# Fitting a minibinder to a DUF4440 domain

The surface this binder covers, on a bacterial DUF4440 domain-containing protein, is mostly helical. It is rich in alanine and glycine, with polar and charged side chains nearby. Every structure and outcome here is a computational prediction, with no experimental measurement behind it.

Target sequence: MADVERDVFGVLDAFMAALNAQDSAGMQATFHFPHYRLSTSGVQVYETADDYGIEVFKNRADTGEWDHSAWDHKRIVHADDNKAHVDVQFTRYRKDGSVIGVYPSLWIVTRIGGRWGVQARSSYAA

Starting binder, 85 residues: SRERFLEALRRVAERVAEIVRERGADERDGVNFIIYLIKYFKARAKGASYDTLFEFYSGAYEAAKKAKVSEREFAEFVRELKKNQ

The binder's helix 2 meets the target around D23 and G26, helix 3 lies across A17, A29 and R115, and helix 4 covers N20 through D23. Each round makes one or more substitutions in the running best.

## Round 1: R79L

Problem: What happens when leucine replaces R79 on binder helix 4?

Solution: R79L is computed to be strongly unfavorable, and the starting design stays. Arginine hydrogen-bonds to the backbone of target N20 and rests against A21 and Q22. Leucine's side chain cannot make that bond, a possible reason the variant has no reliable placement.

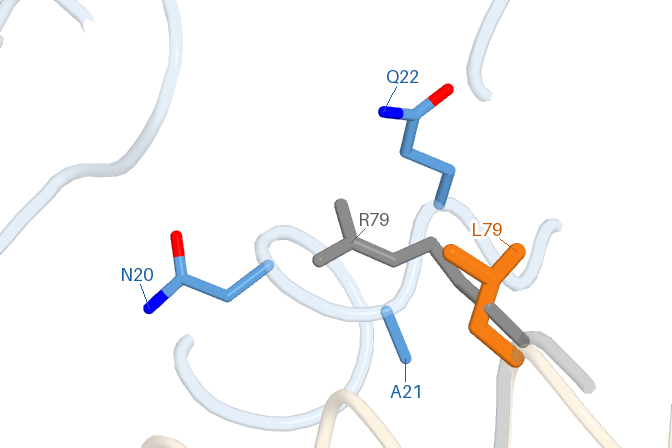
R79L beside target N20, A21 and Q22, with the old side chain gray, the new one orange and target residues blue. These views use one predicted model apiece and draw its polar contacts as dashes; some don't hold up in repeat predictions, and the text doesn't count them.

## Round 2: Y50L

Problem: How does leucine compare with Y50 on binder helix 3?

Solution: Y50L is far superior by the score and becomes the running best. Leucine keeps tyrosine's contacts with target Q28, A29 and A49 and adds F33, while binder R79 leaves target Q22. A smaller, nonaromatic side chain may fit this spot more comfortably.

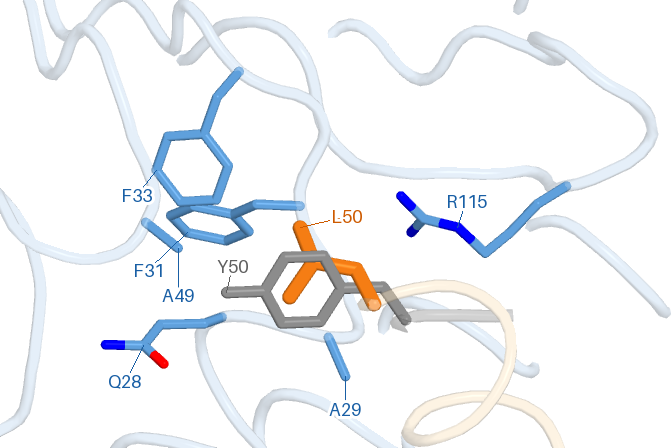
Y50L among target Q28, A29, F33 and A49.

## Round 3: L50F+A75L

Problem: What comes of phenylalanine at binder position 50 and leucine at 75, on helix 4?

Solution: By the score, L50F+A75L is far inferior, so neither is kept. The complex becomes too uncertain to read. Both substitutions add bulk, which could crowd target Q28 and A29 at position 50, or N20 and A21 at 75.

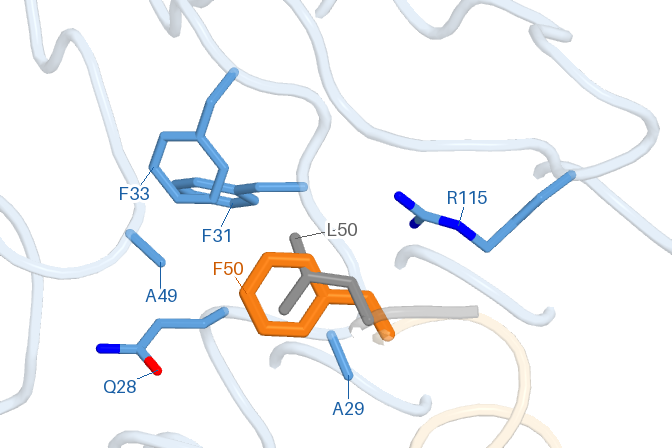
L50F near target Q28, A29 and F33.

## Round 4: L50S+D51E

Problem: How does binder helix 3 respond to serine at 50 and glutamate at 51?

Solution: L50S+D51E is computed to be very unfavorable and is dropped. Leucine's packing and D51's salt bridge to target R115 give way to glancing contacts. Binder R79 gains contact with target Q22 and a hydrogen bond to the D67 backbone, apparently too little compensation.

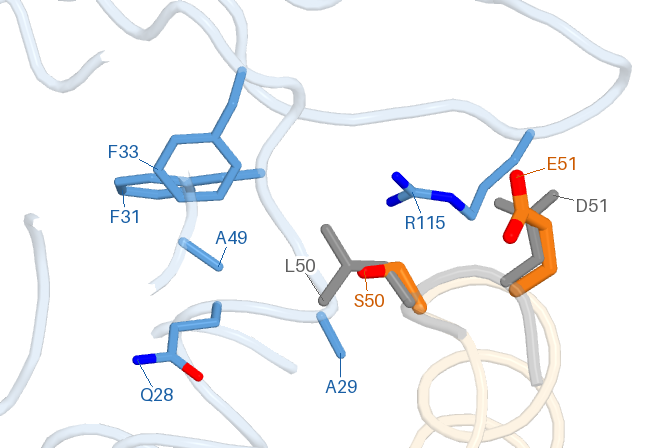
L50S+D51E with target A29, F33 and R115.

## Round 5: Y57D

Problem: What does aspartate do in place of Y57 on binder helix 3?

Solution: Y57D is far inferior by the score, so tyrosine stays. Its ring lies against target A18 and G26, and it hydrogen-bonds to the A18 backbone. The variant cannot be placed confidently, and a short, charged side chain probably suits this nonpolar patch poorly.

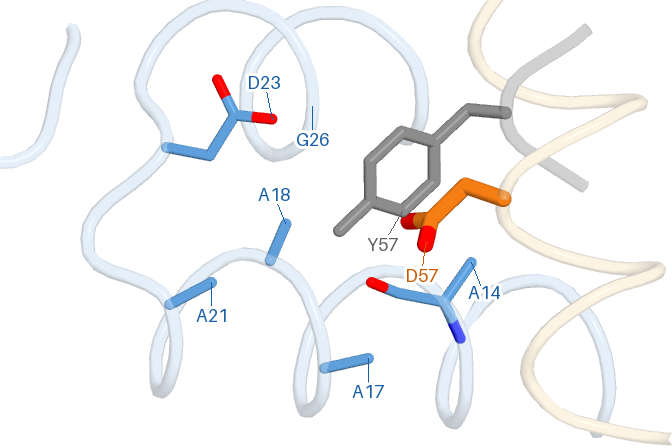
Y57D near target A17, A18 and G26.

## Round 6: A75N+R79H

Problem: How do asparagine at 75 and histidine at 79 affect binder helix 4?

Solution: The pair A75N+R79H is computed to be strongly unfavorable and is discarded. N75 retains alanine's contacts with target N20 and A21, but H79 loses the N20 backbone bond and only grazes A21. This echoes round 1, although A75N may contribute too.

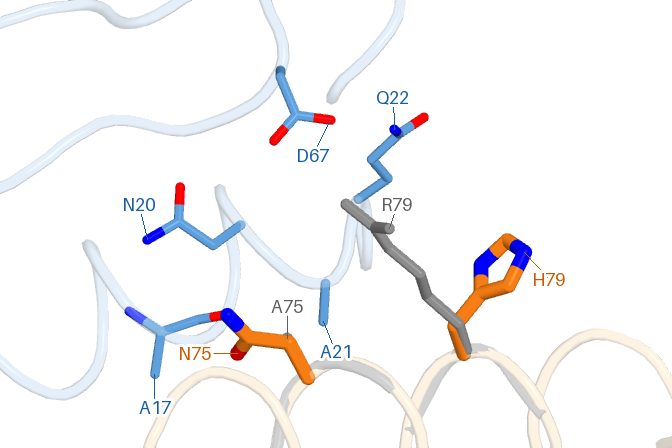
A75N+R79H beside target N20, A21 and Q22.

## Round 7: F54Y

Problem: What follows from adding a hydroxyl to F54 on binder helix 3?

Solution: F54Y is superior by the score and joins L50 in the running best. Both rings contact target V11, A29, T30 and R115, so the contacts here do not explain the gain.

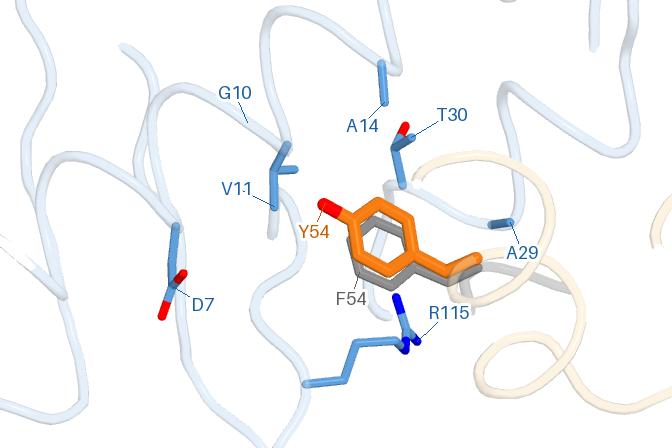
F54Y among target V11, A29, T30 and R115.

## Round 8: Y54P+E71P

Problem: What happens with prolines at binder positions 54 and 71, in helices 3 and 4?

Solution: Y54P+E71P is far inferior by the score, and the running best stands. P54 keeps target A29 and R115 but loses V11 and T30, while position 71 has no steady contact before or after. Binder Y57 gains contacts as Y40, L50 and D51 lose some packing. Proline lacks the backbone hydrogen that helices use for bonding, so either substitution could distort the fold.

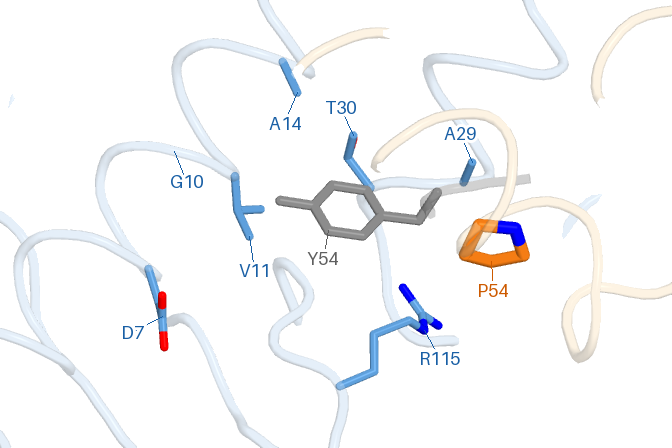
Y54P with target V11, A29, T30 and R115.

## Round 9: D51N+Y57F

Problem: What if binder position 51 loses its charge and 57 its hydroxyl?

Solution: D51N+Y57F is computed to be favorable, and both carry forward. N51 trades the salt bridge for hydrogen bonds to target R115 and the G113 backbone. F57 gives up the bond to target A18 but covers A14 and A17 as well as A18 and G26. Such small residues plausibly let a nonpolar ring lie close, though either substitution could supply the gain.

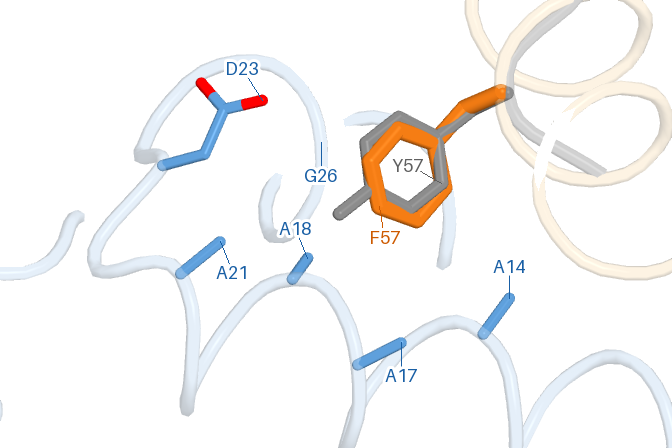
Y57F against target A14, A17, A18 and G26.

## Round 10: L50Q

Problem: How does polar glutamine fare at binder position 50?

Solution: L50Q is about level by the score, and leucine remains. Glutamine keeps target A29 but loses Q28 and F33. That suggests the gain in round 2 owes more to size or shape than to reaching F33.

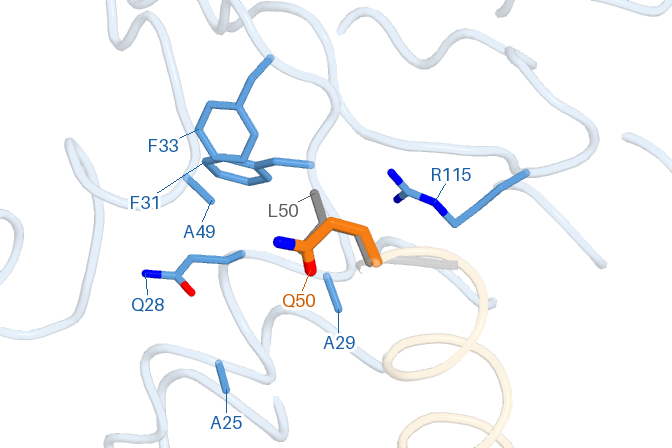
L50Q near target Q28, A29 and F33.

## Round 11: N51E

Problem: What does a negative charge at binder position 51 do now?

Solution: N51E is computed to be roughly neutral, so N51 stays. Glutamate still leans on target R115 but lacks the hydrogen bonds to it and G113, and binder Y54 loses its R115 contact. Those bonds appear dispensable here.

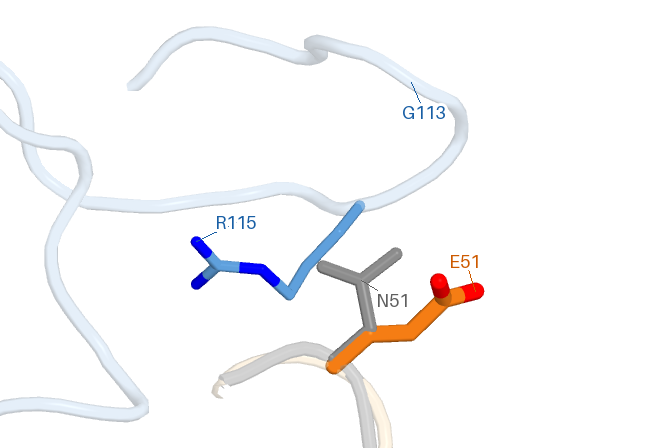
N51E beside target G113 and R115.

## Round 12: Y54F

Problem: What changes if binder position 54 returns to phenylalanine?

Solution: By the score, Y54F roughly ties with the running best, which keeps tyrosine. Y54 now hydrogen-bonds to the backbone of target V11, and phenylalanine loses that bond while preserving the packing. The hydroxyl's advantage in round 7 may depend on the surrounding sequence.

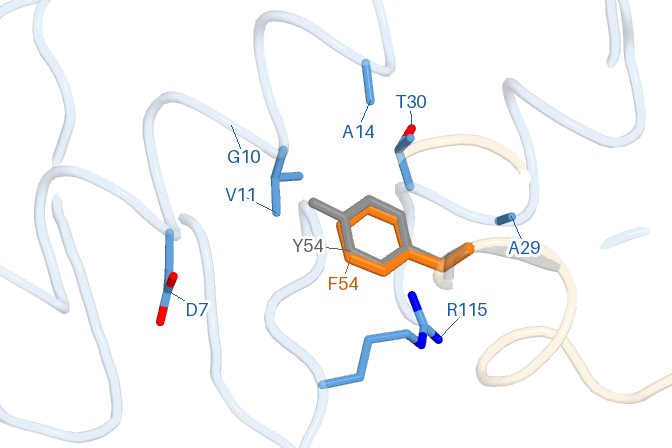
Y54F among target V11, A29, T30 and R115.

## Round 13: Y40R

Problem: How does arginine compare with Y40 on binder helix 2?

Solution: Y40R is computed to be highly unfavorable and is set aside. Tyrosine sits against target D23 and hydrogen-bonds to it and to the G26 backbone. Arginine might seem a natural partner for aspartate, yet no dependable binding arrangement emerges. The rigid ring may position a hydrogen-bonding group as a flexible chain cannot.

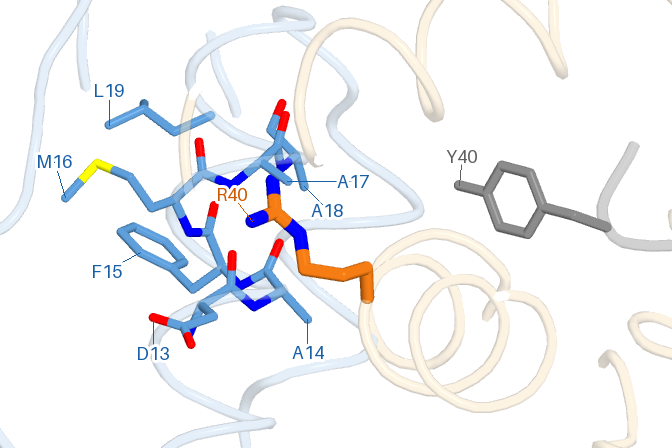
Y40R, with the variant laid onto the earlier design's pose and target D13 through L19 drawn.

## Round 14: Y61N

Problem: What happens when Y61 on binder helix 3 becomes asparagine?

Solution: Y61N leaves the score about unchanged and is not adopted. Tyrosine lies against target D13 and A17, whereas asparagine only brushes them and A14. Binder K65 gains a salt bridge to target D13, while binder E62 brings a like charge close to it. These effects may offset one another.

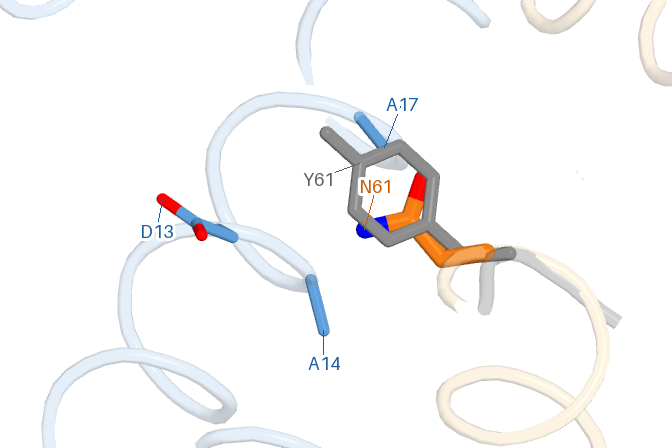
Y61N near target D13, A14 and A17.

## Round 15: L53M+Y54F

Problem: What do methionine at 53 and phenylalanine at 54 do together on binder helix 3?

Solution: L53M+Y54F is computed to be about neutral, and neither is retained. Position 53 stays peripheral, with leucine skimming target A29 and methionine skimming A25 and A29. F54 again keeps the ring's packing without the bond to target V11.

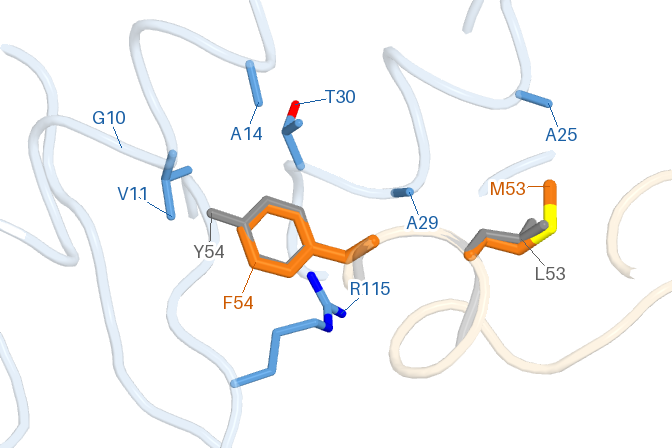
L53M+Y54F with target V11, A25, A29 and T30.

## Round 16: Y54T

Problem: How does threonine fare at binder position 54?

Solution: Y54T is far inferior by the score, so Y54 stays. Threonine hydrogen-bonds to the backbone of target A29 but keeps only R115 as a packing partner and loses the V11 bond. Binder L50 trades target A29 for R115, and N51 loses its bond to target G113. The ring probably fills space that threonine cannot.

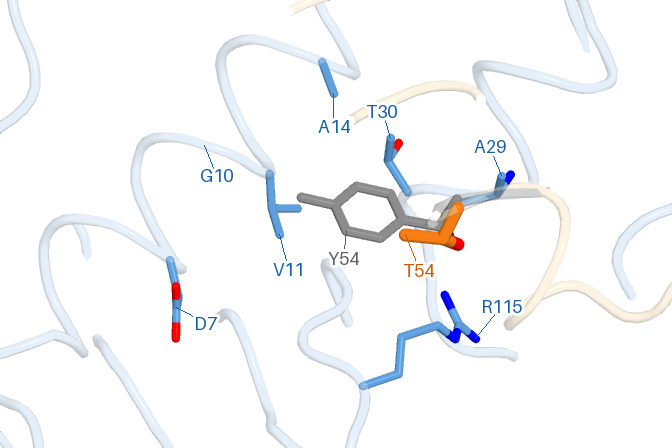
Y54T beside target V11, A29, T30 and R115.

## What this target wants

The best design overall carries Y50L+D51N+F54Y+Y57F. It is far superior to the start by the score, and its interface is confidently predicted.

Final sequence: SRERFLEALRRVAERVAEIVRERGADERDGVNFIIYLIKYFKARAKGASLNTLYEFFSGAYEAAKKAKVSEREFAEFVRELKKNQ

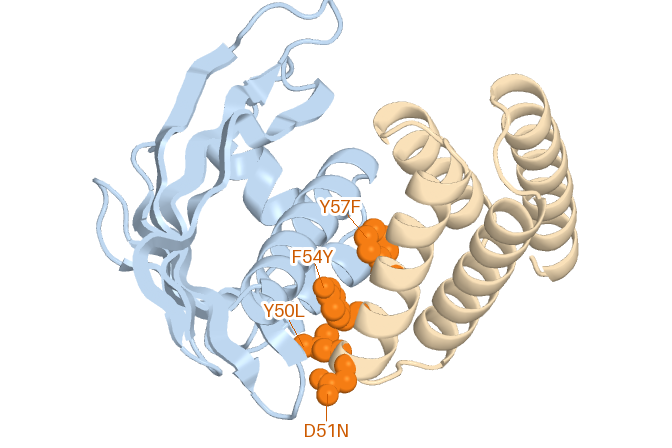
The final complex, with the target pale blue, the binder pale orange and side chains that differ from the start as orange spheres.

On binder helix 3, the predictions favor aromatic rings over the target's small side chains: tyrosine or phenylalanine at 54 against target V11, A29 and T30, and phenylalanine at 57 across A14, A17, A18 and G26. F57's benefit is seen only together with D51N. Position 50 appears to suit a medium, nonaromatic residue such as leucine or glutamine. Position 51 accepts asparagine or glutamate beside target R115, and 53 and 61 also show some latitude.

On the flanking helices, the predictions favor keeping binder Y40 against target D23 and G26, and binder R79 at the backbone of target N20. They argue against losing the ring at 40, 54 or 57 and against shortening R79. Less certainly, because the evidence comes from paired substitutions, they also discourage helix prolines, serine or phenylalanine at 50, and larger residues in place of A75.